Mutations in a minibinder against a Prevotellaceae mobilisation domain protein

The starting design was a 63-residue minibinder that laid two helices along a largely helical site on its target, a bacterial mobilisation domain-containing protein from Prevotellaceae. All structures and binding effects described here were computed, not measured.

Target sequence: MKEDRRTNRINLHLNNREMELFKAKAKNYRQMSAMIREAVAQFDDIGTVKRIESLNNLADLITNFNHEISKQGGNLNQITKRANELIYQSELNETYYKEVFLPQILLLQKTMKEIKKQQADIFKKLLNI

Starting binder sequence: MDYFDFDELFDRIERLIDRLEGRRDGSGPEIRRFREAVRDLREMFRDQQKEEEMLRELQRRYR

Folding the sequences together gives this model.
Amino acid sequence: MKEDRRTNRINLHLNNREMELFKAKAKNYRQMSAMIREAVAQFDDIGTVKRIESLNNLADLITNFNHEISKQGGNLNQITKRANELIYQSELNETYYKEVFLPQILLLQKTMKEIKKQQADIFKKLLNI
Amino acid sequence: MDYFDFDELFDRIERLIDRLEGRRDGSGPEIRRFREAVRDLREMFRDQQKEEEMLRELQRRYR
């Protein structure tokens, strides 16, 4: 009987957004404190699994990014070598620079922006777990 | 390892841009834009390397 009494209290300050989330999660509980106690009791299992999944997804994304960036880097390296040969042996023309070299720089920039966006989405999931 | 290769690639591209500017054939504005694009790309790559290091630290913490 006496070991079953709830005699400890915590204070938790919430902004309006956090308060609305707590209210929503507590809808099917008799009291908000009951929802919180159950959520804490289950926290390690759910949080750990979701965090591991998010870290694995991010590691996979970075692995795929490194593979893609190496391929594009290799292409750019060959294009750079060709440009240096053209300068040495014959005049490098504006068409090669504008239609071969520059588009490869822009493609690599686009690839990095896309990966950056995907990383940000995964990092948001890590923070919201 | 892979990061070392990309630093040398960016150095090689910068040297090519220097040769293009040395030609002085009226292409100056386009070559400056190209140099800025290359430098922006190099900074994006450095930023990505920092985020990869951050991920590896997080993985060590949650293993």
């Amino acid at each position: 009987m006496k070991e079953d009494r709830r005699t400890n209290r915590i204070n938790l300050h919430l902004n309006n957004r956090e308060m609305e989330l707590f209210k929503a999660k507590a809808k099917n509980y008799r009291q908000m404190s009951a929802m919180i106690r159950e959520a804490v009791a289950q926290f390690d299992d759910i949080g750990t699994v979701k965090r591991i999944e998010s870290l694995n997804n991010l590691a996979d994304l970075i692995t795929n990014f490194n593979h893609e960036i190496s391929k594009q880097g290799g292409n750019l390296n060959q294009i750079t070598k060709r440009a240096n040969e053209l300068i040495y042996q014959s005049e490098l023309n504006e068409t090669y620079y504008k239609e071969v070299f520059l588009p490869q720089i822009l493609l690599l920039q686009k690839t990095m922006k896309e990966i950056k966006k995907q990383q940000a989405d995964i990092f948001k999931k890590l923070l919201n777990i | 390892m892979d990061y070392f290769d990309f630093d040398e690639l960016f150095d090689r591209i910068e040297r090519l841009i220097d040769r293009l500017e040395g030609r002085r054939d009226g292409s100056g504005p386009e070559i400056r834009r190209f140099r800025e694009a290359v430098r922006d790309l190099r900074e994006m790559f450095r930023d990505q390397q920092k985020e990869e290091e951050m991920l590896r630290e997080l993985q060590r913490r949650y293993r």

On the binder's first helix, Phe6, Leu9, Ile13 and Leu16 followed the target from Ile69 to Ala83. On the second, Phe34, Leu41, Met44 and Phe45 covered the target from Tyr97 to Lys113, while Leu55 reached target Ile62. Each variant was compared with its parent, the best design up to that point.

E52R reversed the charge of a second-helix glutamate that touched target Ile62 and hydrogen-bonded to Asn66. The predicted effect on binding was strongly destabilizing. No reliable pose emerged, so loss of that hydrogen bond was only a possible cause.

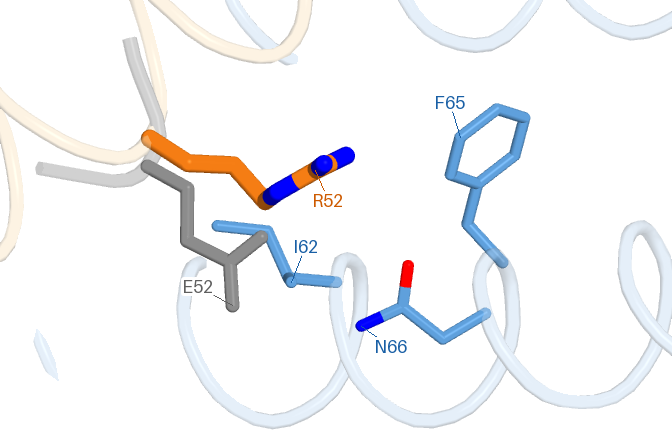
E52R near target Ile62, Phe65 and Asn66, with the old side chain gray, the new one orange and target residues blue. Throughout, dashed lines are the polar contacts of just the one model drawn; a bond that most other predictions lack is treated as absent in the text.

E30V replaced a second-helix glutamate that formed a salt bridge with target Lys98 and a backbone hydrogen bond to Tyr97, close to the like-charged Glu94. The complex was predicted to be much looser than the parent's. The binder could not be placed with confidence, but the salt bridge may have mattered more here than the nearby repulsion.

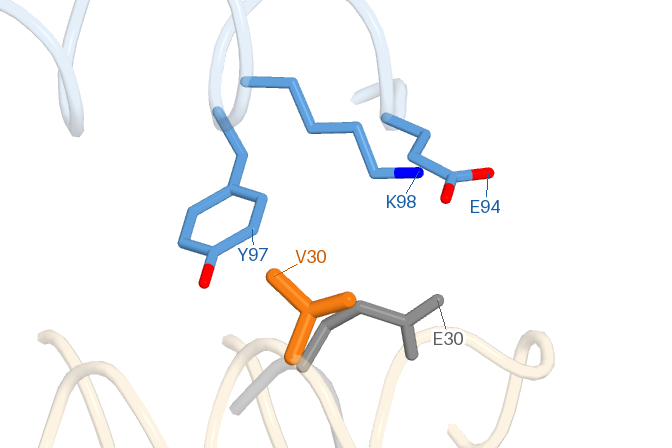
E30V laid onto the parent's pose, with target Glu94, Tyr97 and Lys98.

A37N put an amide on the second helix where alanine grazed target Ile105 and Gln109. Modelled with the target, the variant appeared to be a weaker binder. Its pose was too uncertain to show why.

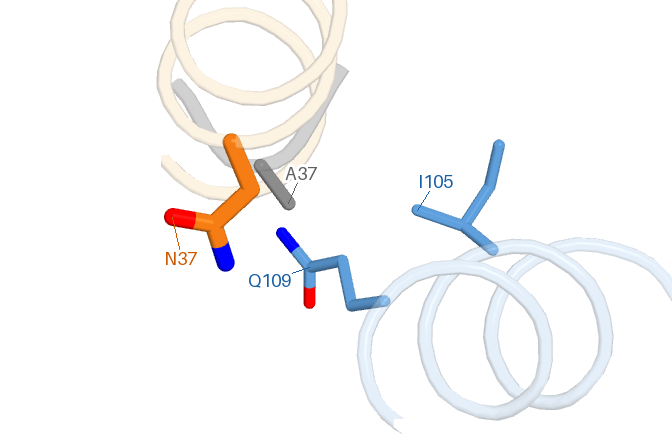
A37N laid onto the parent's pose, with target Ile105 and Gln109.

R33D/Q59M changed two marginal second-helix residues: Arg33 brushed target Leu102, and Gln59 brushed target Leu55 and Ala59. With both mutations, the design was expected to bind better, and it became the parent. Met59 packed against target Ala59, whereas Asp33 made no lasting contact. Methionine plausibly suited that nonpolar patch, although neither mutation was tested alone.

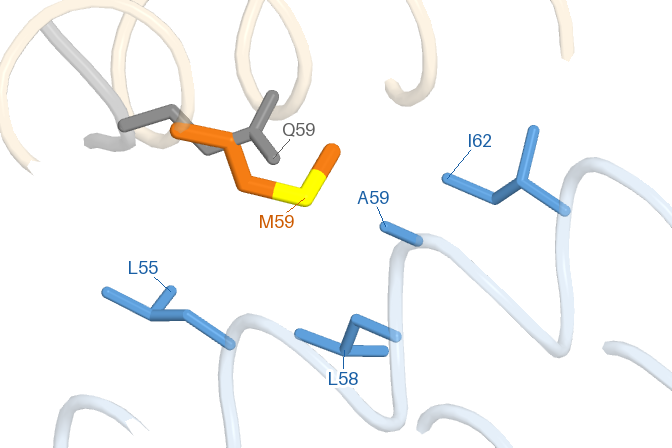
Q59M beside target Leu55, Leu58, Ala59 and Ile62.

E51Q/E52N neutralized adjacent binder glutamates. Glu51 had paired with target Lys116 and hydrogen-bonded to Gln119, while Glu52 rested on target Ile62. Carrying both amides, the binder was predicted to attach less firmly. Gln51 kept the hydrogen bond without the salt bridge, and the shorter Asn52 scarcely reached the target. Either loss could have contributed.

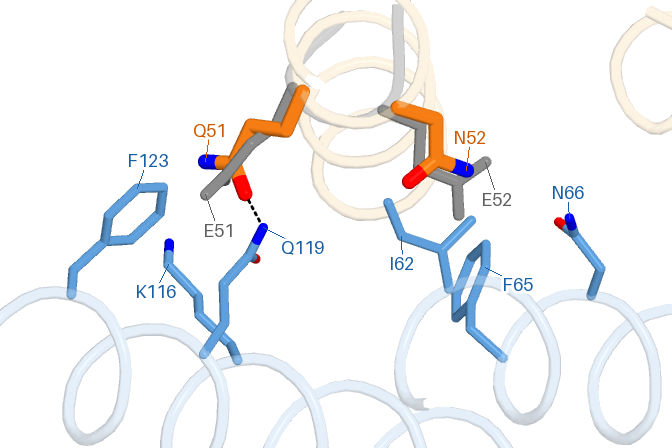
E51Q/E52N with target Ile62, Phe65, Lys116 and Gln119.

R12T/E30L/E52R/M59L altered binder residues that contacted target Asn77, Lys98, Ile62 and Ala59, respectively. The combination was a large setback for predicted binding. Leu30 packed against target Glu94, Tyr97 and Lys98, Arg52 met target Phe65 and Asn66, and Leu59 shifted to target Leu55. These contacts apparently did not offset losses that included the Lys98 salt bridge and the Asn77 hydrogen bond.

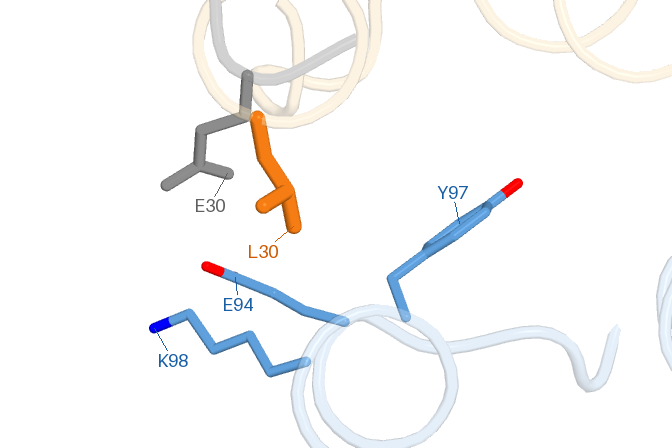
E30L beside target Glu94, Tyr97 and Lys98.

L16R/L55Y replaced a leucine on each binder helix. Leu16 lay against target Ala83, Asn84, Ile87 and Phe101, and Leu55 against target Leu58, Ile62 and Phe123. The pair was computed to be strongly destabilizing for binding, and it gave no dependable pose. A charge in one mostly nonpolar site and a bulky ring in the other were both plausible causes.

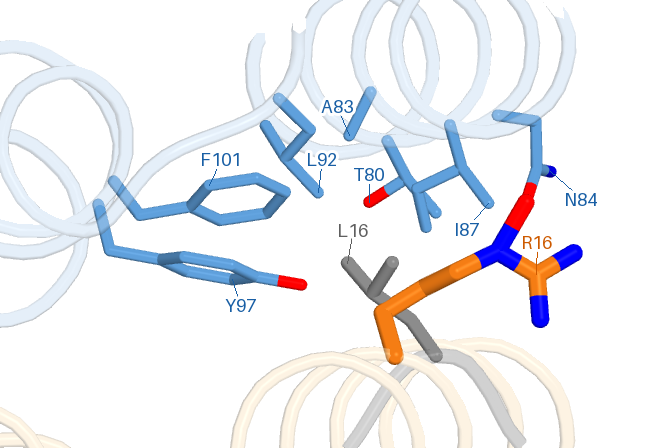
L16R among target Ala83, Asn84, Ile87 and Phe101.

E52R was tried alone in the R33D/Q59M parent, where Glu52 leaned on target Ile62. The modelled complex was likely looser than the parent's. Arg52 lay against target Phe65, while binder Phe45 lost target Ile69 and Leu108, and binder Leu55 lost target Ile62. In this setting, the longer side chain seemed to disturb its neighbours' packing.

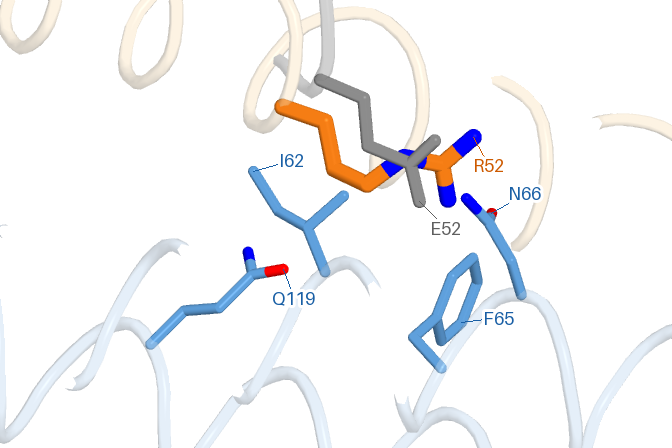
E52R with target Ile62, Phe65, Asn66 and Gln119.

L20Y/F34W enlarged first-helix Leu20, which touched target Ile87 and Leu92, and second-helix Phe34, which touched target Tyr97 and Phe101. In the model, the variant was seemingly a stronger binder, and it was carried forward. Tyr20 reached target Leu92 and Asn93, and Trp34 kept both aromatic partners. The larger rings may together have filled this region better, even though binder Glu30 lost its salt bridge to target Lys98.

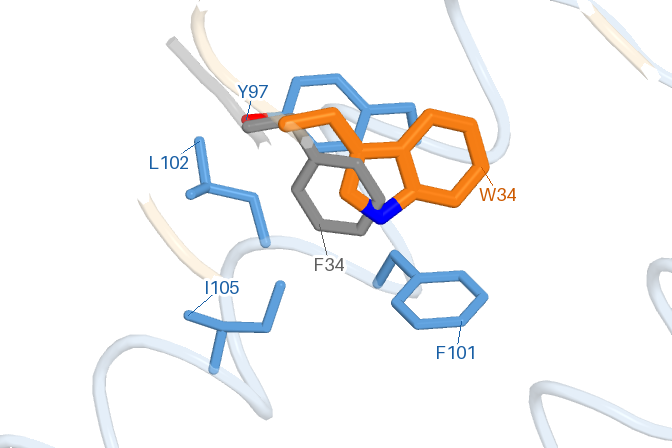
F34W beside target Tyr97, Phe101, Leu102 and Ile105.

L41F placed a ring midway along the second helix, where leucine met target Ile105, Leu108 and Gln109. With this mutation, the design was expected to bind worse. Phe41 exchanged target Ile105 for Met112, which suggested that leucine fitted the site better, although the contacts gave no firm explanation.

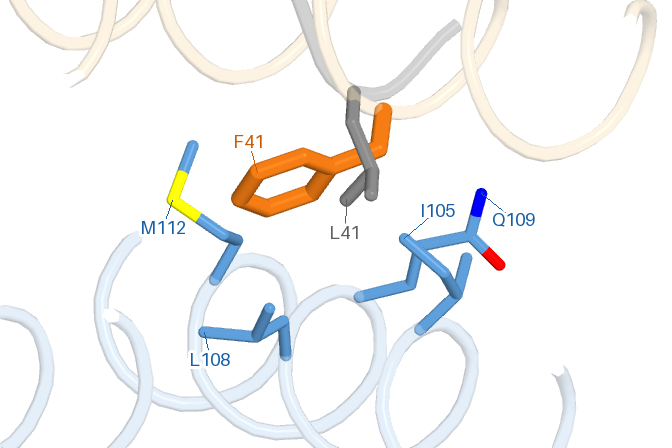
L41F among target Ile105, Leu108, Gln109 and Met112.

A37N was then made in the current parent, whose Ala37 packed against target Ile105. Carrying it, the binder was predicted to attach more firmly, and the mutation was kept. Asn37 retained that packing and hydrogen-bonded to target Tyr97 and Gln109, while binder Asp33 also gained a bond to Tyr97. Since the same mutation had fared worse in the starting design, its benefit probably depended on the intervening changes, perhaps the binder's nearby Asp33 and Trp34.

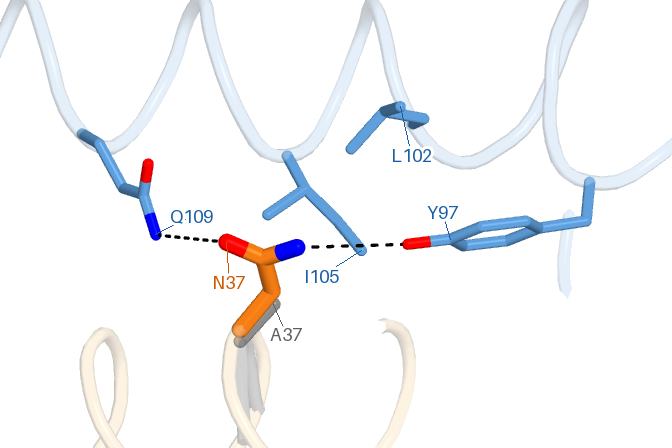
A37N with target Tyr97, Ile105 and Gln109.

R12A/I13K/R19N/D33V changed binder Arg12, Arg19 and Asp33, which hydrogen-bonded to target Asn77, Asn84 and Tyr97, respectively, and binder Ile13, which sat against target Leu76, Thr80 and Phe101. Together they were a severe setback for computed binding. The pose was unresolved, but placing lysine in a hydrophobic site while replacing polar partners was a likely cause.

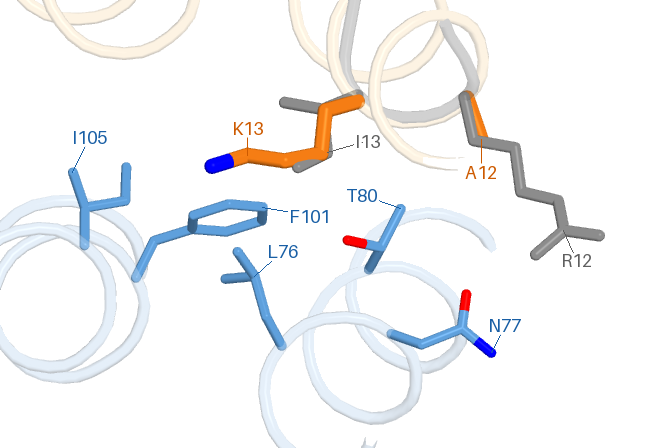
I13K and R12A laid onto the parent's pose, with target Leu76, Asn77, Thr80 and Phe101.

R19K/N37M replaced the binder arginine bonded to target Asn84 and the asparagine bonded to target Tyr97 and Gln109. The predicted effect on binding was destabilizing. Lys19 kept its hydrogen bond, but Met37 only packed against target Leu102 and Ile105, and binder Asp33 lost its bond to Tyr97. Loss of this polar network seemed the likelier cause.

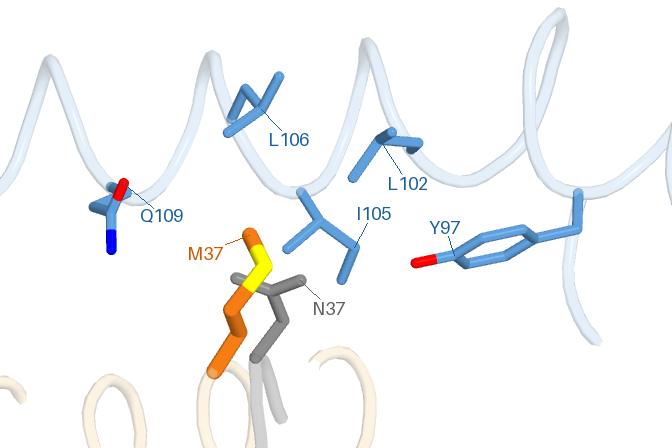
N37M beside target Tyr97, Leu102, Ile105 and Gln109.

R23M removed an arginine at the end of the first helix that lay on target Ile87 and hydrogen-bonded to its backbone. The complex was predicted to be about as tight as the parent's, and the parent was retained. Met23 only skimmed target Ile87 and Ser90, suggesting that the arginine's contacts had contributed little.

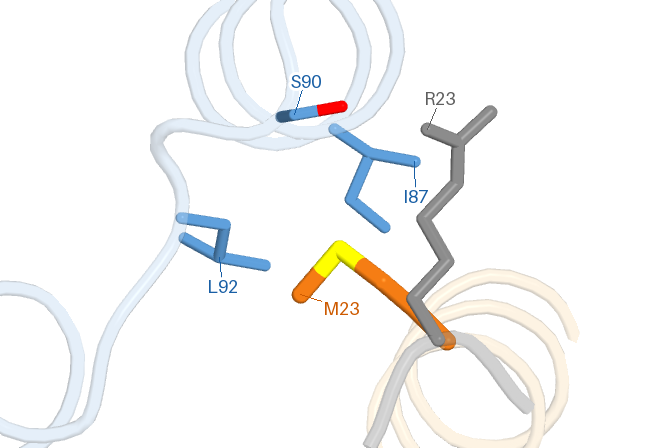
R23M near target Ile87, Ser90 and Leu92.

D40S/F45N changed binder Asp40, which hardly reached target Gln109, and binder Phe45, which contacted target Ile69, Leu108 and Met112. As modelled, the variant seemed no different as a binder, and it was not adopted. Ser40 stayed peripheral and Asn45 kept only target Met112. The contacts did not explain why losing the ring cost so little.

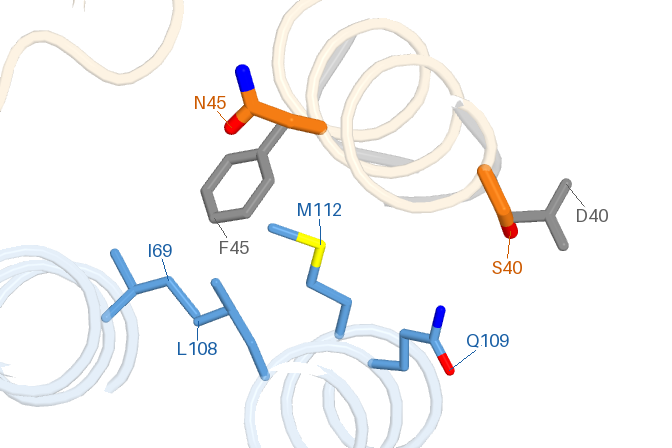
D40S/F45N with target Ile69, Leu108, Gln109 and Met112.

R12E/E51R reversed two binder charges. Arg12 had bonded to target Asn77, while Glu51 in this parent merely grazed target Gln119 and Phe123. With both reversals, the design was expected to bind about equally well, so the parent stood. Glu12 bonded to target Asn84 and Arg51 to target Gln119. Arg51 also approached the like-charged target Lys116, which gained a salt bridge with binder Asp47, so gains and losses may have cancelled.

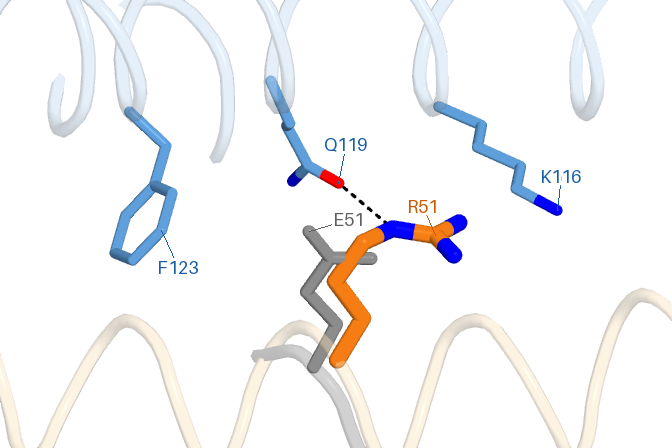
E51R beside target Lys116, Gln119 and Phe123.

F4Q/V38E replaced the binder's loop residue Phe4, which covered target Ser70, Gly73, Gly74 and Asn77, and its Val38, which lightly touched target Ile105. Carrying the pair, the binder was predicted to hold less firmly. Neither new side chain kept a stable contact. Glycines leave a flat helix surface that a ring can cover, so losing Phe4 may have mattered, as may adding a charge near target Ile105.

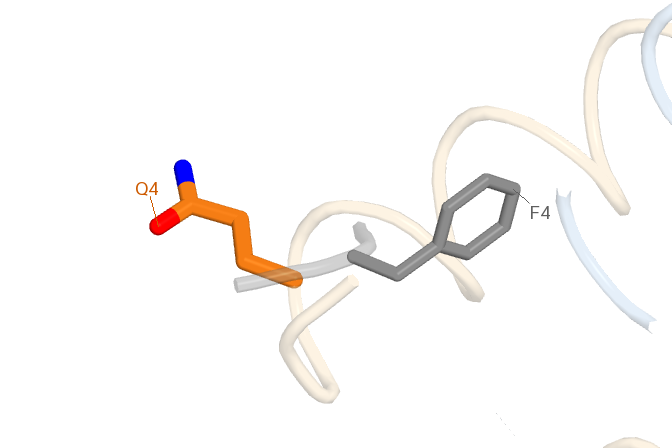
F4Q, with the parent binder laid onto the variant's pose.

R23M/E30V/Q48N/E52R altered both helices. Binder Arg23 had contacted target Ile87, Glu30 lay against target Glu94 and Tyr97, and Glu52 touched target Ile62. Binder Gln48 packed against target Phe65, Met112 and Ile115 and hydrogen-bonded to Gln119. Introduced together, the mutations improved predicted binding and were kept. Met23 and Val30 preserved the packing at their positions, Asn48 bonded to the backbone of target Met112, and Arg52 lay along target Ile62 and Phe65 while bonding to Asn66 and Gln119. Binder Arg24 gained a salt bridge to target Glu94.

Individually, E30V and E52R had fared poorly in earlier parents, and R23M had been neutral. The shorter Asn48 may have left room for Arg52 to reach target Gln119. With the bridge to target Lys98 already gone, Val30 may have relieved repulsion from Glu94 at little cost. No single mutation could be credited.

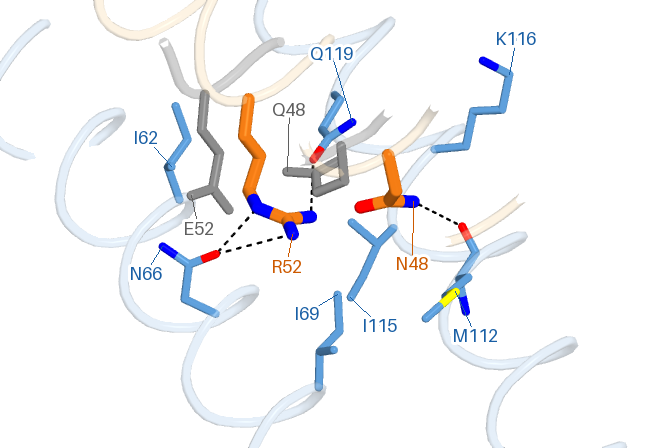
E52R and Q48N with target Ile62, Asn66, Met112 and Gln119.

This variant was the best design overall and was predicted to bind far better than the start, with a confidently modelled interface. It carried L20Y/R23M/E30V/R33D/F34W/A37N/Q48N/E52R/Q59M.

Final binder sequence: MDYFDFDELFDRIERLIDRYEGMRDGSGPVIRDWRENVRDLREMFRDNQKEREMLRELMRRYR

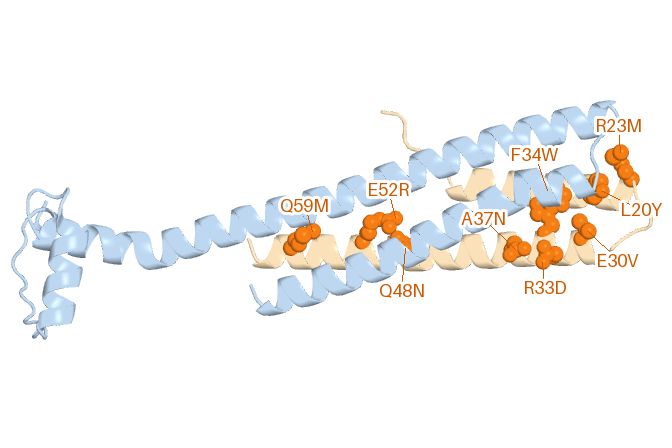
The final complex, with the target pale blue, the binder pale orange and side chains that differ from the start as orange spheres.

For this target, the predictions favored a long nonpolar binder face. It included a ring at position 4 over target Gly73 and Gly74, aliphatic residues at 13, 16, 41 and 55, large aromatics at 20 and 34 near target Leu92, Tyr97 and Phe101, and methionine at 59. Much of this evidence came from combined mutations. Alongside that face, they favored hydrogen-bonding groups that worked in sets: binder Asp33 and Asn37 around target Tyr97, and binder Arg52, accompanied by Asn48, between target Asn66 and Gln119.

Binder positions 23, 40 and 45 tolerated the substitutions tried, as did 12 and 51 when their charges were reversed together. The predictions disfavored variants with charges at 13, 16 or 38, aromatic rings at 41 or 55, or methionine at 37. Val30, Asn37 and Arg52 were each unfavorable alone in the starting binder and were favored only in the company of other mutations.